# Shaping a minibinder for an Lrp/AsnC family regulator

The site on this Lrp/AsnC family transcriptional regulator from Pseudomonadota posed a mixed chemical problem: a strand with backbone groups to pair lay beside a helix bearing both leucines and charged side chains. All structures and binding effects described here were computed, and none was measured.

Target sequence: MTERLLDRTDLRILALLQSDGRMSHVEIAAKVGLSPSPCARRIRRLEKHGVVEKYTALVDPKRVGQNVLAFVQIKLERHTDEVIGQFRRMLAERPEVISAHAMTGEMDFLLRVVVPDLDALGRLTLHQLLKFPGVRDVRSSLVLETLKADTAIPLTAARA

Starting binder, 72 residues: GEAEKERNIEKIVKLMEELLSLVLTSKEPVDIIVKFTDKVLGMHVTMIAKKELDENGETTHAMFEVTFRKIN

Co-folded model of the target and the binder:
């Protein structure tokens, strides 16, 4: 790590972890041609340096009653540091907002929202988002079908 | 009041449900734009519902979008 960013064995370990984050160190070691102890040390370093951010499960929203996926764009009228800071805190309090990005372009933020139904979407957008100080527009586009879900980060290209 | 705001939210949600259902299930082209102002909620509402079909009746485009804009 200190001599190089990532070597070929590190990339192979990352690929296995992105495919099955529950794979044991022993199984990973066997697949990459290491004994268990050196493999565990490499994984620990990847975790310590933040290359592996965290381990989590992916849940199918519809199987847990979250039937509406929407992308919600927000336009602010005012961009003070105080307003933006309050907006970030409000987003952190809303579990139905599963990601949020500040965007280049006409709209200021792009949110990914998962809710049970259109009533929940309407209430989130009308009671929370539109009423938030400094918000001018809230535009919701509903996802009709997910053609490709979030997937592993490509590891075959040179990192910039 | 609060009761009127709640009734208006329910009406807006119902309209969203009807337009989305039309986009999802219609066997005919859909080209609807609804624009109105709700003074009780203090906002302008735009809903766009579109569906395009080819000569075989297969969907080639579908869209449902809702915009809420505060009254300044």

Each trial mutated the parent, meaning the best design up to that point. Residues numbered up to 72 below belong to the binder, and higher numbers to the target.

## 1. I48T+I71L

I48, in the binder's second strand, and I71, in a loop, had no lasting contact with the target. After I48T+I71L, the binder showed about the same predicted affinity as the parent, which was kept. Neither new residue engaged the target, probably explaining the indifference.

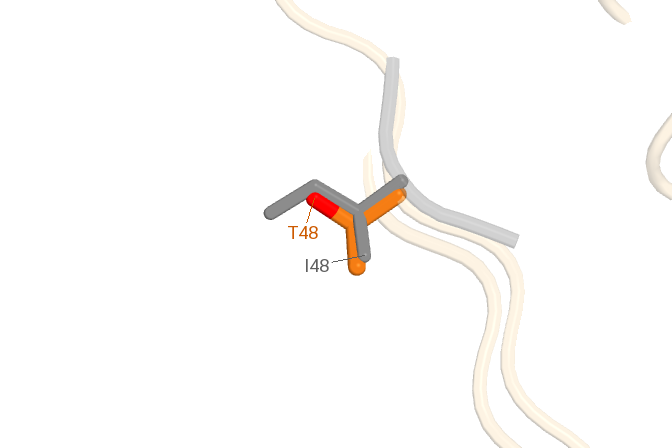
I48T, with no target residue near enough to draw; close-ups show old side chains in gray, new ones in orange and target residues in blue. The close-ups each come from a single predicted structure, whose polar contacts are dashed; the text goes by what most predictions agree on, which may be fewer bonds.

## 2. F68N+K70M

In the third strand, F68 lay against target T125, L126 and L130. K70 touched L130 and V135 and hydrogen-bonded to the backbone of L130, F132 and V135. The F68N+K70M variant's modelled affinity was lower than the parent's.

Strand pairing survived, but N68 packed only against L126, and M70 lost the side-chain hydrogen bonds. Either loss could have been responsible.

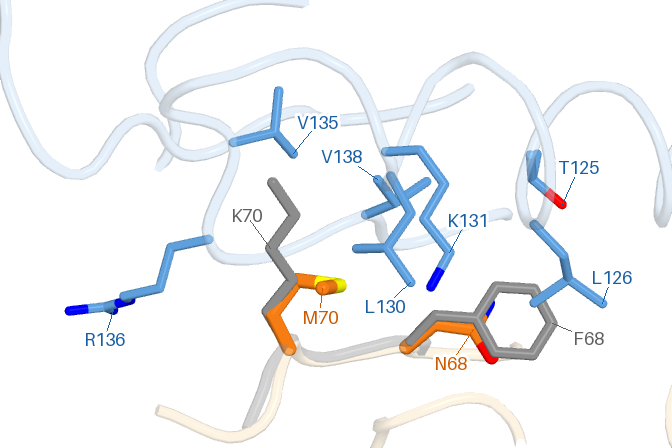
F68N+K70M with target T125, L126, L130 and V135.

## 3. V13T+K70H

V13, on the binder's helix, touched target D119, while K70 bonded to the backbone around the end of the target helix. In the V13T+K70H variant, predicted recognition of the target was poorer than in the parent.

T13 still met D119, but the H70 side chain bonded only to L130. Histidine probably lacked the reach and charge that suit lysine to a cluster of carbonyls, though T13 may also have contributed.

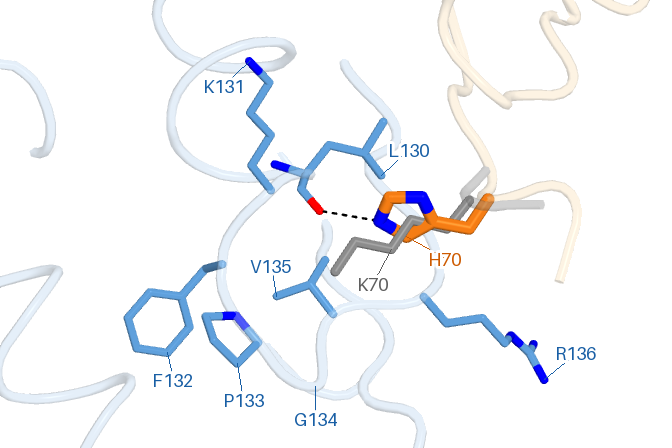
K70H with target L130, F132 and V135.

## 4. V13I+E65Q

V13 rested on target D119, and E65 lay along R139 and hydrogen-bonded to S141. V13I+E65Q was predicted to make the binder bind better, and this variant became the parent.

I13 additionally reached G122, while Q65 kept the glutamate's contacts. Fuller packing against the helix may have outweighed the loss of binder R69's salt bridge to D137, but neither mutation was tested alone.

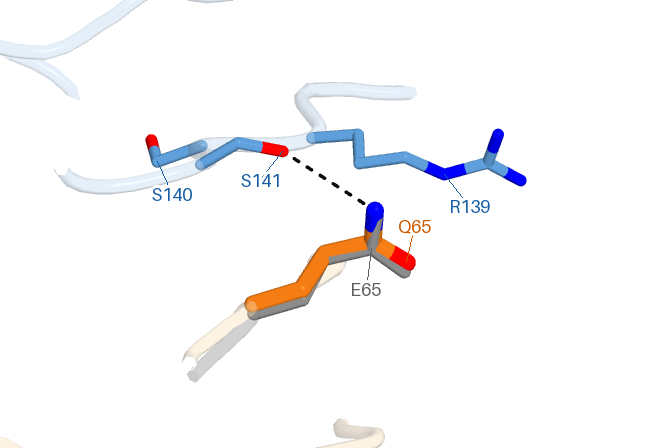
E65Q with target R139, S140 and S141.

## 5. V23L+F68V

Helix residue V23 grazed target L144, and F68 covered T125, L126 and L130. After V23L+F68V, the binder showed a loss in computed affinity relative to the parent.

L23 found no stable partner. V68 touched both leucines and V138 but not T125, suggesting that valine was too small to replace the ring.

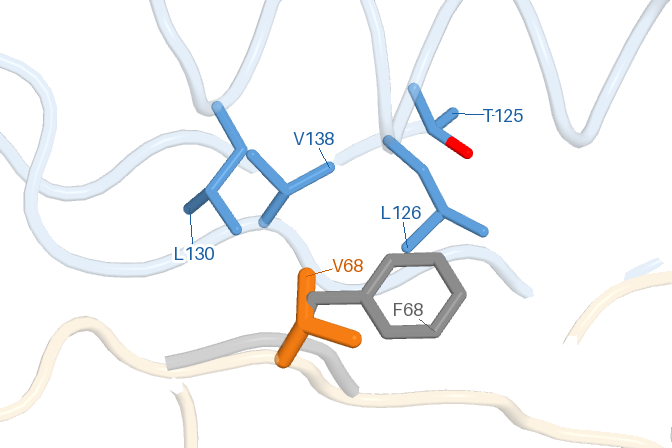
F68V with target T125, L126, L130 and V138.

## 6. I9F+M43A

I9, on the helix, touched target L126 and H127, and M43, in the second strand, touched L126 and L130. The I9F+M43A variant's predicted affinity was higher than the parent's, so both mutations were carried forward.

F9 spread across D119, G122, R123, L126 and H127, while A43 only brushed the leucines. Binder I13 shifted from G122 to L118, and the L41 backbone bonded to target K131. The ring plausibly used the space above G122, which has no side chain, although alanine's share was not separated.

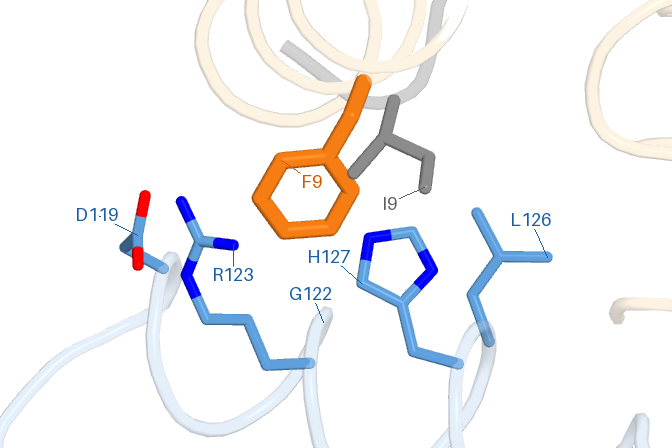
I9F with target D119, G122, R123, L126 and H127.

## 7. F68V+K70M

F68 sat on target T125, L126 and L130, and K70 bonded to the backbone of L130, F132 and V135. In the F68V+K70M variant, modelled recognition was far poorer than in the parent.

V68 lost T125, and M70 touched L130 and R136 without replacing lysine's side-chain bonds. Two neighboring anchors seem to have weakened together, despite intact strand pairing.

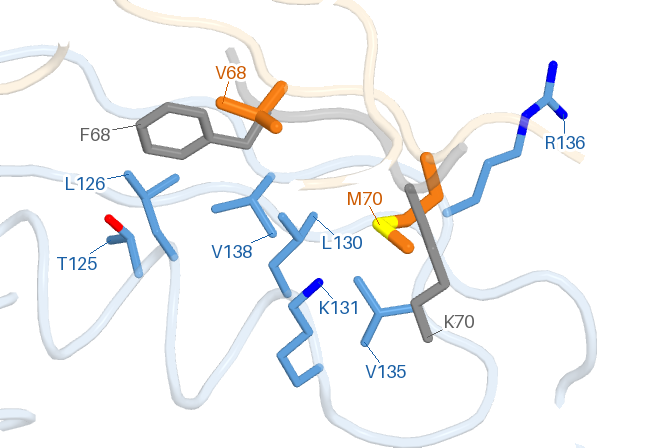
F68V+K70M with target T125, L126, L130, V135 and R136.

## 8. T67E+F68P

T67 hydrogen-bonded to target R139, and F68 paired with the V138 backbone while contacting the helix. T67E+F68P was predicted to make the binder bind far worse than the parent.

E67 formed a salt bridge with R139 but sat near the like-charged D137. P68 lost T125, though a backbone bond to V138 remained. Charge repulsion and proline's poor fit to a paired strand were both plausible costs.

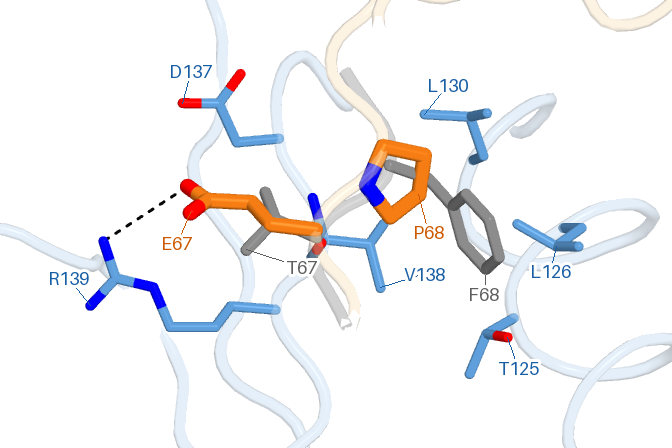
T67E+F68P with target T125, D137, V138 and R139.

## 9. Q65V+F68M

Q65 hydrogen-bonded to target S141, and F68 contacted T125, L126 and L130. After Q65V+F68M, expected affinity fell below the parent's.

V65 touched R139 and S141 without a hydrogen bond, and binder T67 lost its bond to R139. M68 kept the leucines but missed T125, so both polar contacts and packing may have suffered.

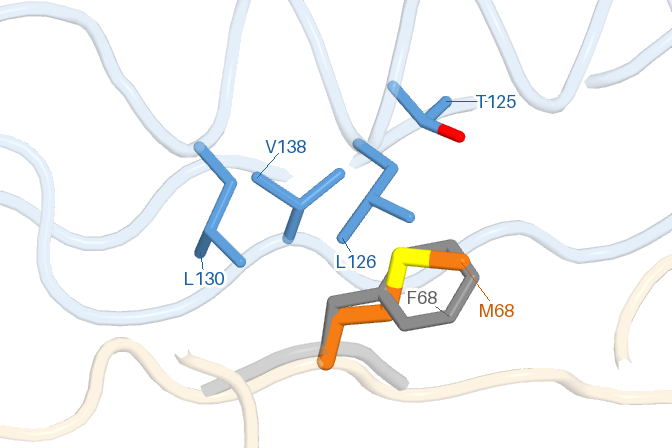
F68M with target T125, L126, L130 and V138.

## 10. E6R+L41M

Helix residue E6 formed a salt bridge with target R123, and loop residue L41 bonded through its backbone to K131. The E6R+L41M variant's computed affinity was about the same as that of the parent, which stayed in place.

R6 lost the bridge, while M41 kept the backbone bond and added contact with L126. The changes may have been minor or may have cancelled.

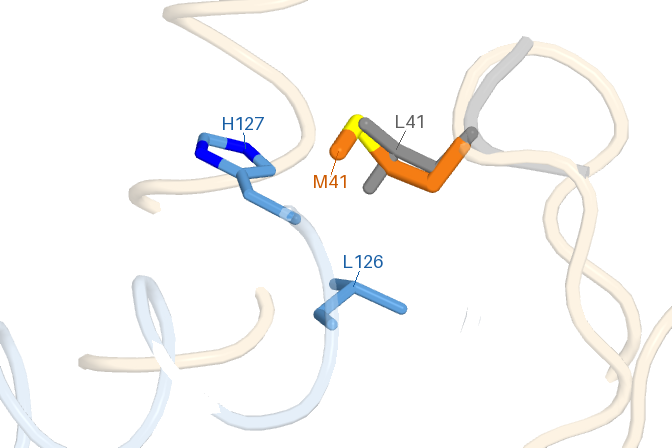
L41M with target L126 and H127.

## 11. F9E+K70R

F9 spanned the target helix from D119 to H127, and K70 bonded to L130, F132 and V135. In the F9E+K70R variant, predicted recognition was poorer than in the parent.

E9 had only L126 and a hydrogen bond to H127, and binder E6 lost its salt bridge. R70 bonded to the backbone of L130, K131 and F132. Since arginine kept a similar network, the missing ring was the likelier cause.

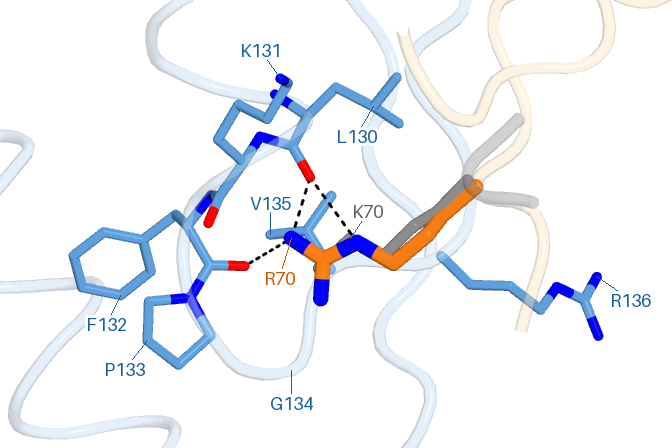
K70R with target L130, K131, F132 and V135.

## 12. F9I+I13V

F9 lay broadly over the target helix, and I13 touched L118 and D119. F9I+I13V, which restored both starting residues, made the binder bind worse than the parent in the prediction.

I9 now touched only R123, and V13 only D119. The smaller pair apparently covered too little of the helix.

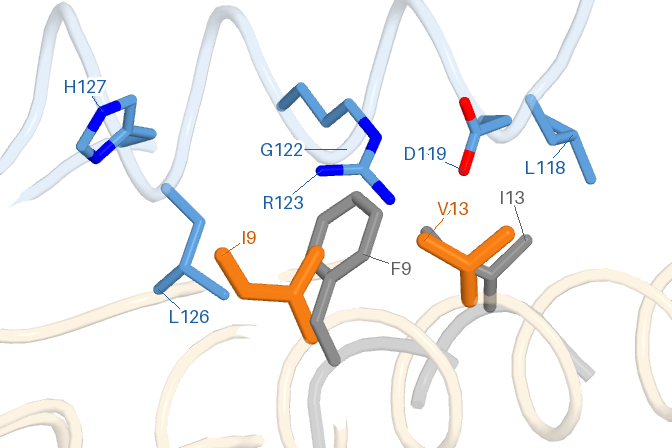
F9I+I13V with target L118, D119, G122, R123, L126 and H127.

## 13. E6D+F9S

E6 paired with target R123, one of the helix residues under F9. After E6D+F9S, the binder lost modelled affinity relative to the parent.

D6 made no persistent contact, and S9 offered just a hydrogen bond to H127. That bond probably could not make up for the ring's packing.

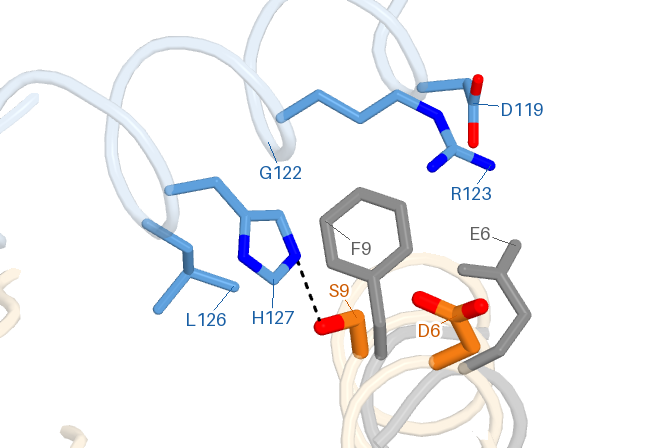
E6D+F9S with target D119, G122, R123, L126 and H127.

## 14. M63V+F68W

In the third strand, M63 skimmed target L144, and F68 met T125, L126 and L130. The M63V+F68W variant's predicted affinity roughly matched the parent's, and the parent was retained.

V63 remained marginal. W68 kept the phenylalanine's contacts, added packing with V138 and hydrogen-bonded to T125. An aromatic ring reaching T125 seemed sufficient, with no evident benefit from the extra contacts.

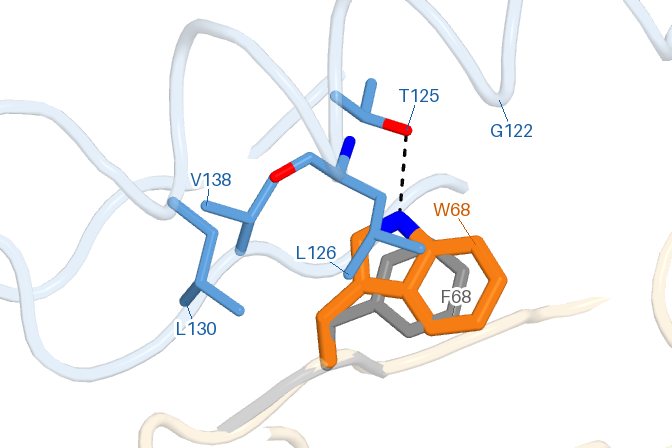
F68W with target G122, T125, L126, L130 and V138.

## 15. E10K+F64L

Helix residue E10 had no regular target partner, while F64 met target L142 through both backbone and side chain. In the E10K+F64L variant, computed recognition was about equal to the parent's, and neither mutation was kept.

K10 bridged to D119 but approached the positive R123, effects that may have offset each other. L64 retained only the backbone pairing, and binder Q65 lost its bond to S141.

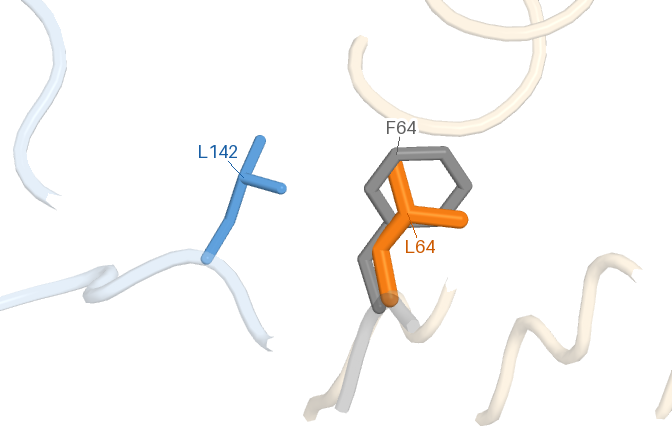
F64L with target L142.

## 16. E6D+Q65M

E6 bridged to target R123, and Q65 touched R139 and bonded to S141. E6D+Q65M made little difference to predicted binding, so the parent stood.

The bridge and the S141 bond disappeared, as did binder T67's bond to R139, while M65 still lay against R139. These polar contacts appeared dispensable, pointing to the lost rings as the main costs in trials 9 and 13.

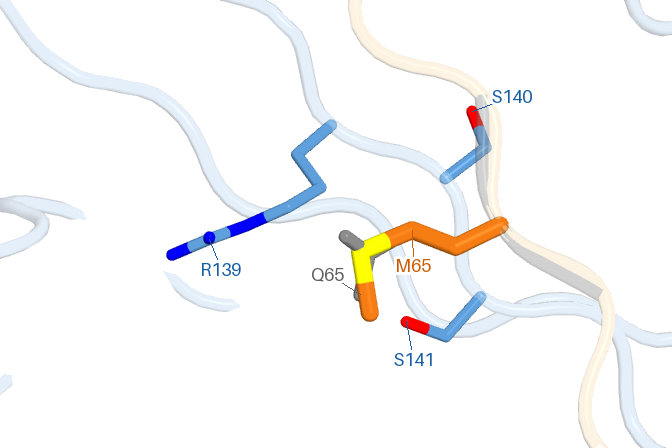
Q65M with target R139, S140 and S141.

## 17. I13R+V66L

I13 touched target L118 and D119, and V66 paired with the S140 backbone. After I13R+V66L, predicted affinity dropped below the parent's.

R13 gained a salt bridge to D119 but left L118. L66 kept the pairing, while binder Q65 lost its S141 bond and E10 sat near the like-charged D119. Lost nonpolar packing may have outweighed the bridge, though L66 could have shared the cost.

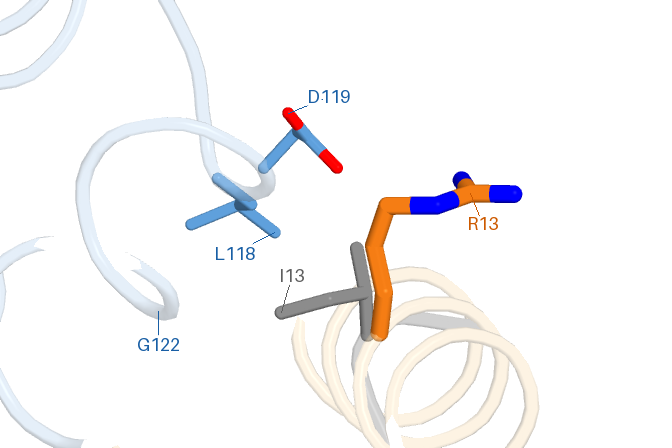
I13R with target L118, D119 and G122.

## The final design and what the target favors

The best design came from trial 6. It carried I9F+V13I+M43A+E65Q and was predicted to bind far better than the start, with a confidently modelled interface.

Final sequence: GEAEKERNFEKIIKLMEELLSLVLTSKEPVDIIVKFTDKVLGAHVTMIAKKELDENGETTHAMFQVTFRKIN

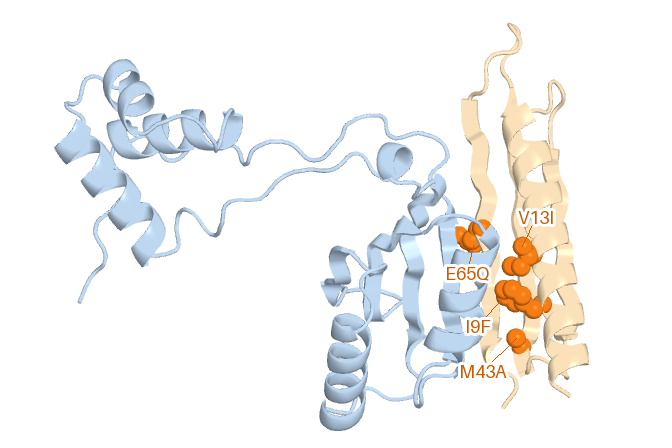
The final complex, with the target in pale blue, the binder in pale orange and side chains differing from the start as orange spheres.

The predictions favored a binder strand paired through positions 64, 66, 68 and 70 with target L142, S140, V138 and R136. On that strand, they preferred phenylalanine or tryptophan at 68, against T125, L126 and L130, and lysine at 70, bonding to the backbone of L130, F132 and V135. On the binder's helix, they favored phenylalanine at 9 over G122 and isoleucine at 13 beside L118. Binder M16, E17 and L20 also contacted L118 but were never varied.

The polar contacts at binder positions 6 and 65 appeared negotiable. Although mutations always came in pairs, the predictions argued against nonaromatic residues at 9 or 68, smaller or polar residues at 13, and methionine or histidine at 70.